Shaping a nanobody loop against a Pseudomonadales ABC transporter ATP-binding protein

An exposed strand offers backbone groups that need hydrogen-bond partners, while the helix beside it mixes small nonpolar side chains with amides and charges. A binder at this site on a Pseudomonadales ABC transporter ATP-binding protein has to fit both surfaces at once. All structures and outcomes here are computed, so every statement about binding is a prediction from a modelled interface, not a measurement.

The target, possibly a single domain of the protein, is: MPTSFLEIVEMPDGRIVLRRADDEEALVTLEFSGDAKNFLQGQHVEVAKAMFNVGVQMAGRLAEGEMEHDEGPRVLH

The starting nanobody is: EVQLVESGGGLVQPGGSLRLSCAASGFSLNDGFLIGWVRRAPGKGEELVARILPDSGDTSYADSVKGRFTISADISKNTAYLQMNSLRVEDTAVYYCARGFYYPGLGLYIFDYWGQGTLVTVSS

Predicted starting complex, target first:
Amino acid sequence: MPTSFLEIVEMPDGRIVLRRADDEEALVTLEFSGDAKNFLQGQHVEVAKAMFNVGVQMAGRLAEGEMEHDEGPRVLH
Amino acid sequence: EVQLVESGGGLVQPGGSLRLSCAASGFSLNDGFLIGWVRRAPGKGEELVARILPDSGDTSYADSVKGRFTISADISKNTAYLQMNSLRVEDTAVYYCARGFYYPGLGLYIFDYWGQGTLVTVSS
């Protein structure tokens, strides 16, 4: 069984971090503005967890070669 | 609101048994999440000891507990269990239930929700 794992933690100051087990240094940190927290009606922690899971899922697909590589800049309207 | 609530910890002598429970709410064990048991001994790091995919019944164990611990799930009660047999002093730890996923491309787990932990003390 693989023993490596990441954890998603809400810090006392309100930041939401993705970090390795037993490592105090965050790999990724999310911070929501007060207006964003109000818009999300206190559900910002749930949103952050979803964002982290999607990001890790994409990183896993890239590591397996299942996602297309960057094909150039996107055109915005 | 997603919650995990552990119970069943306590004081037991070496060679004894305990059964931990992890009651889930805010999601179904049949939703494709895995459930893991992670322990933290005093002065030591976190160790994933067992995990289950409740919808398929697929299980896996750390070498340190293989043959002694059994993880299971009862989807109808939305509860996971850890049966701990042949307990040793080194099994003394706080045991946490966690919900997460396994990402094969990265070879790692992510746990996004954790219970508060239940203390297991193995002492003569």
């Amino acid at each position: 069984m693989p023993t490596s794992f990441l954890e998603i933690v809400e810090m006392p100051d309100g930041r939401i971090v993705l970090r390795r087990a037993d490592d105090e240094e965050a790999l990724v940190t999310l911070e929501f503005s007060g207006d964003a927290k109000n818009f999300l009606q206190g559900q910002h922690v749930e949103v952050a967890k979803a964002m982290f899971n999607v990001g890790v899922q994409m990183a896993g697909r890239l590591a397996e070669g299942e996602m297309e590589h960057d094909e150039g800049p996107r055109v915005l309207h | 609101e997603v919650q995990l609530v552990e119970s069943g910890g306590g004081l037991v002598q070496p060679g004894g048994s305990l059964r931990l429970s992890c009651a889930a709410s805010g999601f179904s064990l049949n939703d494709g999440f895995l459930i893991g048991w992670v322990r933290r001994a005093p002065g030591k790091g976190e160790e994933l000891v067992a995990r289950i995919l409740p919808d398929s019944g697929d299980t896996s164990y750390a070498d340190s507990v293989k043959g002694r611990f059994t993880i299971s799930a009862d989807i109808s009660k939305n509860t996971a269990y850890l049966q701990m047999n042949s307990l040793r002093v080194e099994d003394t730890a706080v045991y946490y239930c966690a919900r997460g996923f396994y990402y094969p491309g990265l070879g790692l787990y992510i746990f996004d929700y954790w219970g508060q932990g239940t203390l297991v003390t193995v002492s003569s």

Numbering is sequential along each chain and follows no antibody scheme. The nanobody engages mainly through its third complementarity-determining region, CDR3, which pairs with the target strand at Leu6 to Ile8 and reaches along the helical surface from Glu46 to Glu64. Its framework rests against target Phe5. Each design makes replacements in the parent sequence, meaning the best nanobody so far.

Leu108Ile is predicted to be tolerated, with little change in binding. The CDR3 leucine lies against target Ser4 and Leu6, whereas isoleucine, which branches closer to the backbone, meets Phe5 and Leu6. Binder Tyr103 also loses its hydrogen bond to the backbone of target Asn53. The exchange seems roughly even, and the parent sequence stands.

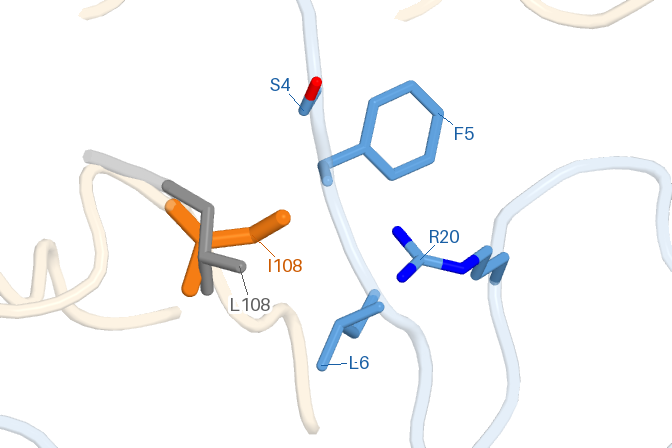
Leu108Ile, with the old side chain gray, the new one orange, and target Ser4, Phe5, Leu6 and Arg20 blue. In every panel, a dashed line is a polar contact in that particular model; the text counts only contacts that most of the models share.

Phe101Tyr leaves predicted affinity about where it was. Either ring rests on target Asn53, and the added hydroxyl finds no hydrogen-bond partner on the target. Phenylalanine stays at this CDR3 position.

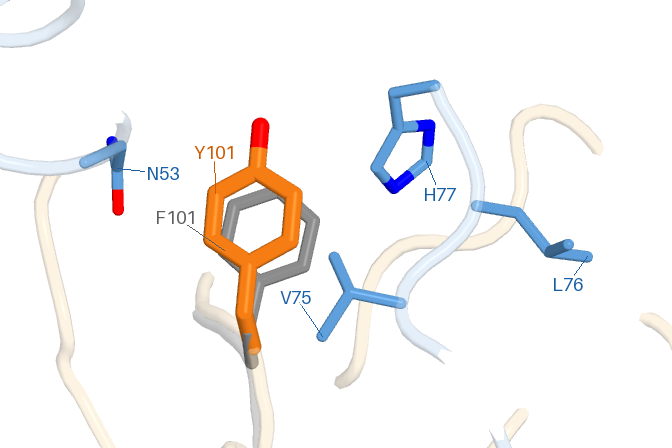
Phe101Tyr beside target Asn53, Val75, Leu76 and His77.

Tyr109Asp is predicted to strengthen binding. In the strand-pairing stretch of CDR3, tyrosine covers target Met1, Pro2 and Phe5 and makes backbone hydrogen bonds with Ser4 and Leu6. Aspartate keeps only the pairing with Leu6, while binder Asp112 gains contact with target Ile8. The contacts, mostly losses, do not readily explain the gain, though they suggest that holding the target's extreme N-terminus is dispensable. This design becomes the parent sequence.

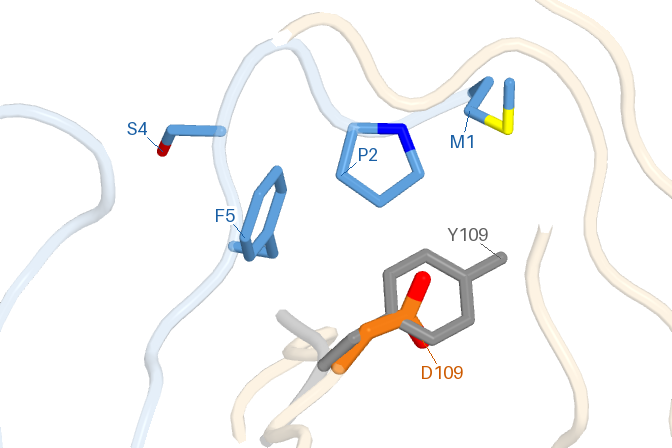
Tyr109Asp with target Met1, Pro2, Ser4 and Phe5.

Predicted affinity falls with Asp112Leu. Near the end of CDR3, either residue touches target Ile8 and Lys49 and hydrogen-bonds to Lys49 through its own backbone. Leucine, however, removes a negative charge beside the lysine, and binder Ile110 loses contact with target Ile8. Either effect could contribute, and aspartate is retained.

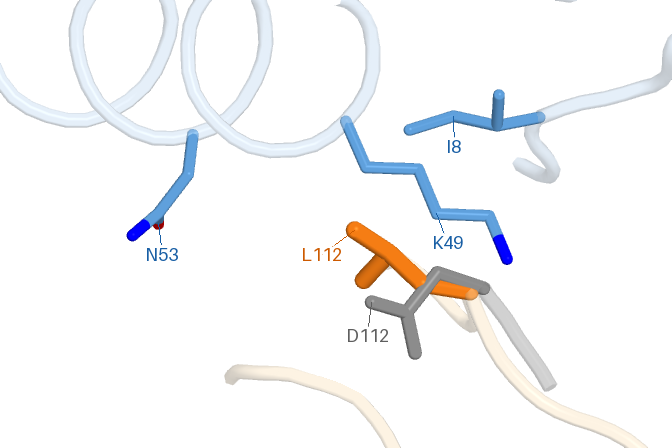
Asp112Leu among target Ile8, Lys49 and Asn53.

Tyr113Gln is expected to enhance affinity. The tyrosine at the base of CDR3 hydrogen-bonds to target Glu46 and leans on Lys49, whereas glutamine hydrogen-bonds to Lys49. A flexible amide may suit this charged patch better than a bulky ring, even though binder Arg99 now sits near the similarly charged lysine. Gln113 joins Asp109 in the parent sequence.

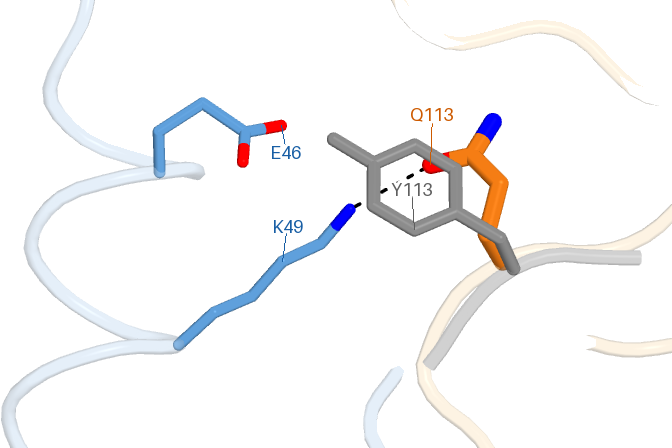
Tyr113Gln next to target Glu46 and Lys49.

Leu29Phe/Gly105Ser/Ile110Leu is predicted to weaken binding. Position 29, in CDR1, has no lasting target contact with either side chain. In CDR3, Gly105 only grazes the helix, while serine presses on target Gly60 and Glu64 and hydrogen-bonds to the Gly60 backbone. Leu110 keeps target Leu6 and Ile8 and adds Glu7, but gives up Leu18 and Val56. That lost nonpolar contact may matter, although no single replacement can be blamed. None is kept.

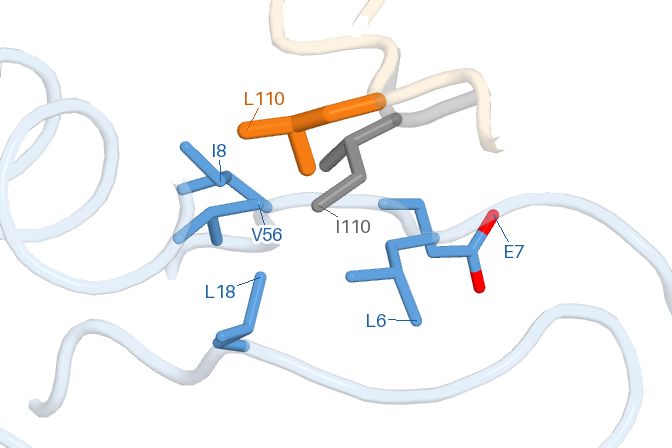
Ile110Leu with target Leu6, Glu7, Ile8, Leu18 and Val56.

Asp112Leu, now made in the parent sequence containing Gln113, is expected to reduce affinity sharply. Aspartate contacts target Ile8 and Lys49, but the leucine variant cannot be placed reliably on the target, so its contacts cannot be interpreted. The direction agrees with the earlier result, and Asp112 stays.

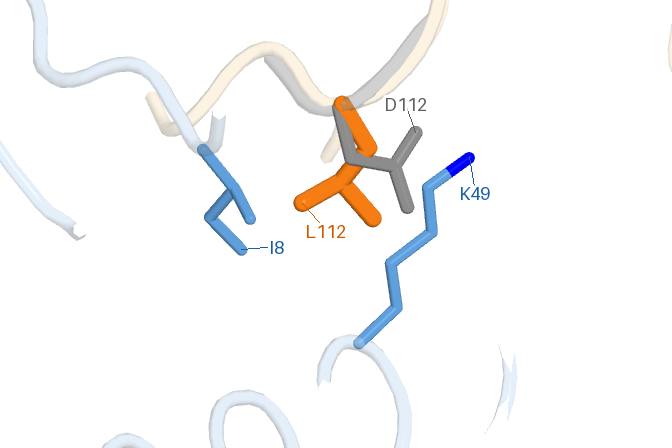
Asp112Leu, with the variant laid onto the earlier design's pose, near target Ile8 and Lys49.

Ile110Met makes little difference to predicted binding. Isoleucine sits between strand and helix, against target Leu6, Ile8, Leu18 and Val56. Flexible methionine preserves most of this nonpolar contact, trading Val56 for Asn53, which binder Phe101 also now touches. The parent sequence is unchanged.

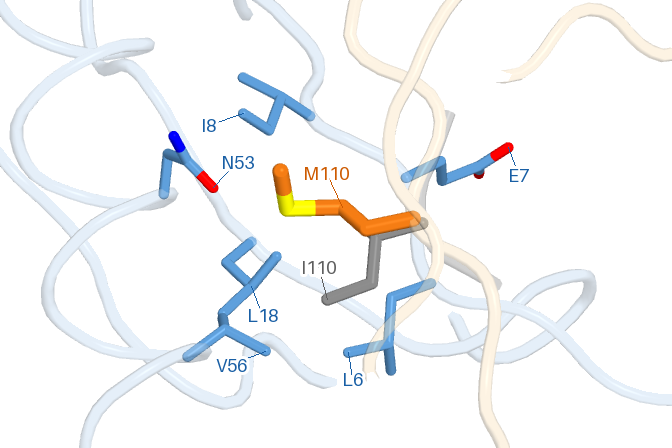
Ile110Met amid target Leu6, Ile8, Leu18, Asn53 and Val56.

Tyr103Ser/Gly105Asp/Ile110Ser is predicted to be tolerated, with no clear gain. Ser103 loses the tyrosine's hydrogen bond to target Asn53 and most of its contact with Val56 and Gln57, and Ser110 largely withdraws from the nonpolar patch. Asp105 meets target Gly60 but approaches the negative Glu64. New contacts may compensate: binder Arg99 forms a salt bridge with target Glu46, and binder Phe101 reaches target Ile8 and Asn53. The design is not carried forward.

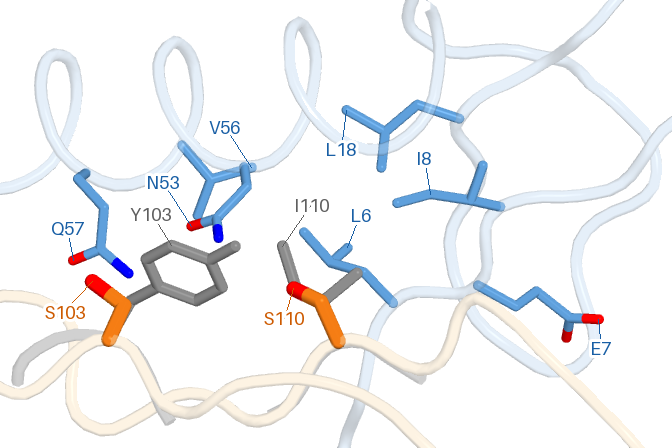
Ile110Ser and Tyr103Ser with target Leu6, Ile8, Leu18, Asn53, Val56 and Gln57.

With Leu34Val/Leu108Ile/Ile110Leu, predicted affinity rises. Position 34, in CDR1, makes no consistent target contact before or after. Ile108 adds target Phe5, and Leu110 holds Leu6, Ile8, Leu18 and Val56 while adding Glu7 and Asn53. Binder Tyr103 and Asp112 gain hydrogen bonds to target Asn53, although binder Phe111 loses its backbone pairing with target Ile8. Since Leu108Ile alone is neutral and Ile110Leu also appears in a weaker design, the benefit may depend on the combination. All three replacements enter the parent sequence.

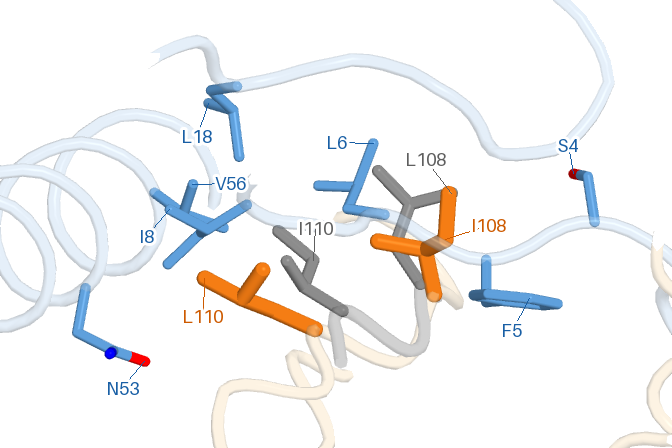
Ile110Leu and Leu108Ile against target Phe5, Leu6, Ile8, Leu18, Asn53 and Val56.

Leu106Arg/Phe111Tyr/Asp112Thr is predicted to be severely damaging. The nanobody shifts on the target. Where Leu106 covers target Ala59 and Gly60, arginine reaches Met67 instead. Tyr111 adds contacts with target Thr3 and Ser4, and Thr112 leaves Lys49 for Leu6 and Val56 while still bonding to Asn53. Binder Tyr103 loses its hydrogen bonds to that asparagine. The replacements together appear to dislodge CDR3 from its place along the helix, and they are discarded.

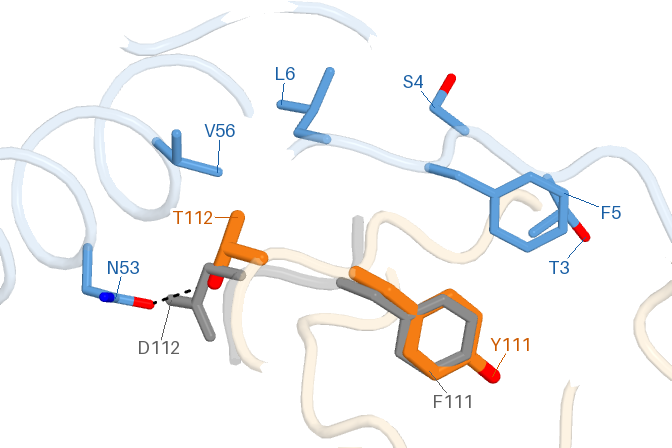
Phe111Tyr and Asp112Thr, with the old binder laid onto the new pose, near target Thr3, Ser4, Phe5, Leu6, Asn53 and Val56.

Predicted affinity falls steeply with Leu106Phe. The ring keeps the leucine's contacts with target Ala59 and Gly60 and even adds Val56, so lost contact cannot explain the result. One possibility is that a rigid aromatic group fits these small helix residues less comfortably. Leucine remains.

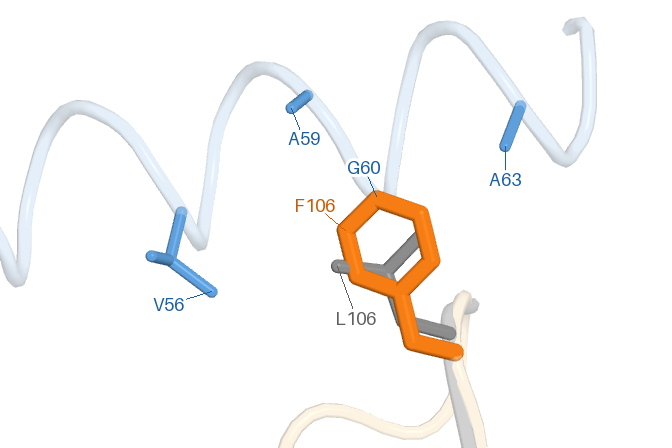
Leu106Phe over target Val56, Ala59, Gly60 and Ala63.

Tyr103Ser/Ile108Pro/Asp112Glu is expected to reduce affinity greatly. Ser103 and Glu112 both lack their predecessors' hydrogen bonds to target Asn53, and Glu112 retains only its backbone bond to Lys49. Pro108 keeps target Phe5 but loses Leu6, and its ring may constrain the loop. Binder Leu106 also lifts off target Ala59 and Gly60, suggesting a disturbance across CDR3. The parent sequence stands.

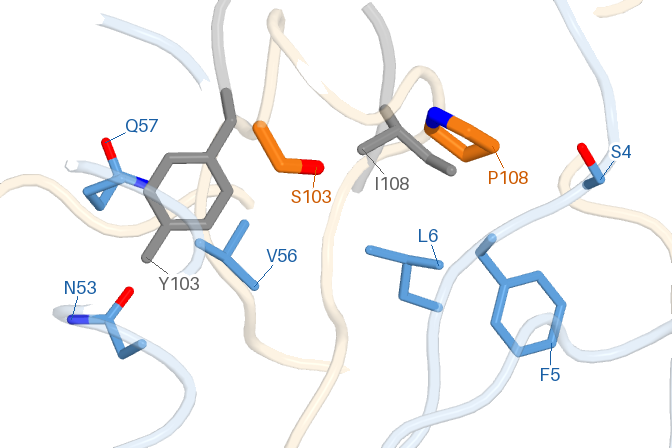
Ile108Pro and Tyr103Ser with target Phe5, Leu6, Asn53, Val56 and Gln57.

Asp109Tyr/Leu110Ile/Gln113Tyr, which restores three starting residues, is predicted to weaken binding substantially. Tyr109 adds nothing to the backbone pairing with target Leu6, and Ile110 gives up target Glu7 and Asn53. Tyr113 re-engages target Glu46 and Lys49, which Gln113 only brushes in the parent sequence. Binder Ile108 loses target Phe5, and Tyr103 loses its bond to the Asn53 backbone. The result supports the earlier replacements as a group, and they stay.

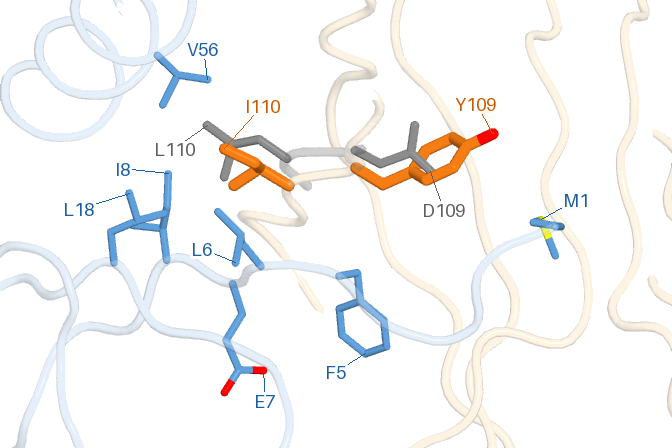
Leu110Ile and Asp109Tyr beside target Met1, Phe5, Leu6, Glu7, Ile8, Leu18 and Val56.

Leu106Gly is predicted to be highly damaging. Without a side chain, the position loses target Ala59 and scarcely reaches Gly60, and binder Leu110 slips from target Leu18. Lost nonpolar cover and a looser loop are plausible causes. Taken with the phenylalanine result, this suggests a need for a particular size and shape, so Leu106 is kept.

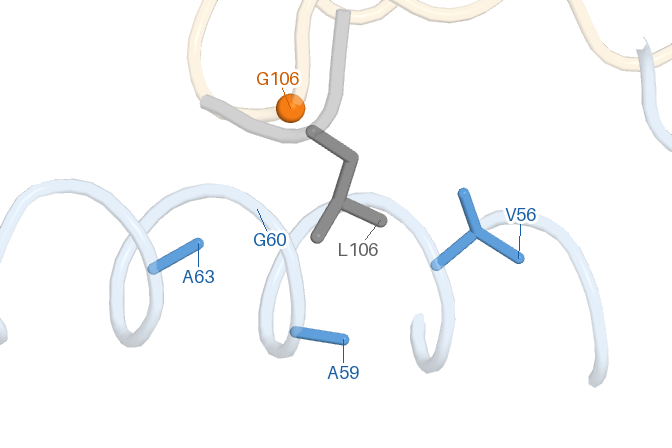
Leu106Gly facing target Val56, Ala59, Gly60 and Ala63.

Pro104Asn/Gly105Asn/Asp112Gln is expected to reduce affinity. Asn104 loses the proline's glancing contact with target Glu64, while Asn105 gains hydrogen bonds to Glu64 and the Gly60 backbone. Gln112 touches target Ile8 and bonds to the Lys49 backbone but releases Asn53, and binder Leu110 loses target Asn53 and Val56. The new polar contacts apparently fail to repay these central losses, and the design is set aside.

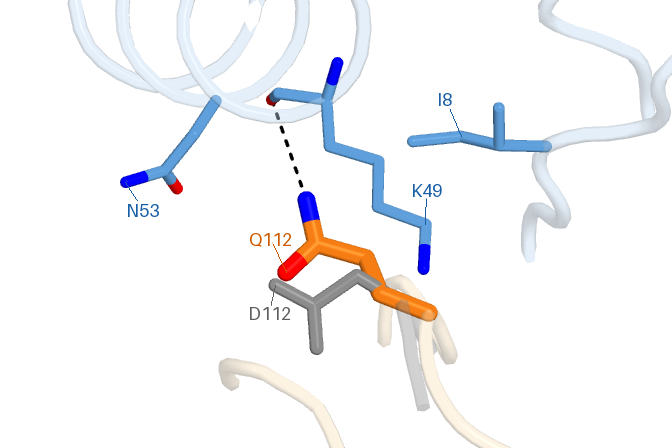
Asp112Gln among target Ile8, Lys49 and Asn53.

The best design overall is Leu34Val/Leu108Ile/Tyr109Asp/Ile110Leu/Tyr113Gln. It is predicted to bind far more strongly than the starting nanobody, and its interface is modelled with confidence.

Its sequence is: EVQLVESGGGLVQPGGSLRLSCAASGFSLNDGFVIGWVRRAPGKGEELVARILPDSGDTSYADSVKGRFTISADISKNTAYLQMNSLRVEDTAVYYCARGFYYPGLGIDLFDQWGQGTLVTVSS

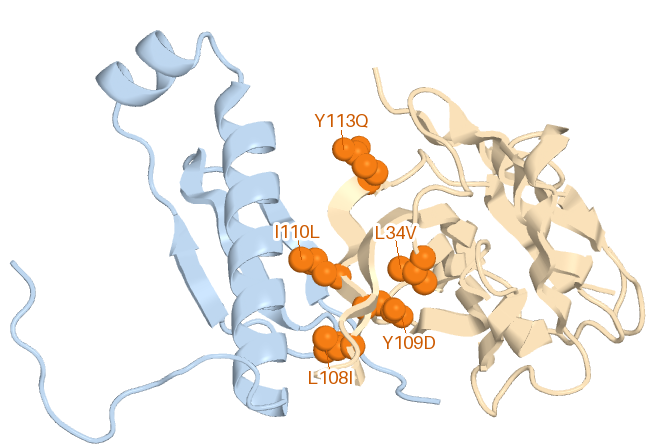
The final complex, with the target pale blue, the binder pale orange, and side chains that differ from the start as orange spheres.

Against this target, the predictions favor a CDR3 that pairs with the strand and lays aliphatic side chains between it and the helix. The backbones of binder residues 109 and 111 hydrogen-bond with target Leu6, while binder Ile108, Phe111 and framework residues including Val38, Leu48 and Trp114 surround target Phe5. Leucine at binder position 110 spans strand and helix in the best design, though its value depends on its neighbors and other side chains can be tolerated. Position 106 appears stricter, with leucine strongly preferred to glycine or phenylalanine over target Ala59 and Gly60.

Among the polar contacts, the predictions favor binder Tyr103 and Asp112 hydrogen-bonded to target Asn53, with the aspartate also beside target Lys49. Every design that replaces Asp112 has lower predicted affinity, although only leucine is tested alone. At binder positions 109 and 113, the smaller polar aspartate and glutamine are preferred to tyrosine. The changes to avoid are resizing Leu106, making position 112 nonpolar, and adding peripheral contacts at the expense of the fit around target Leu6, Asn53 and Val56.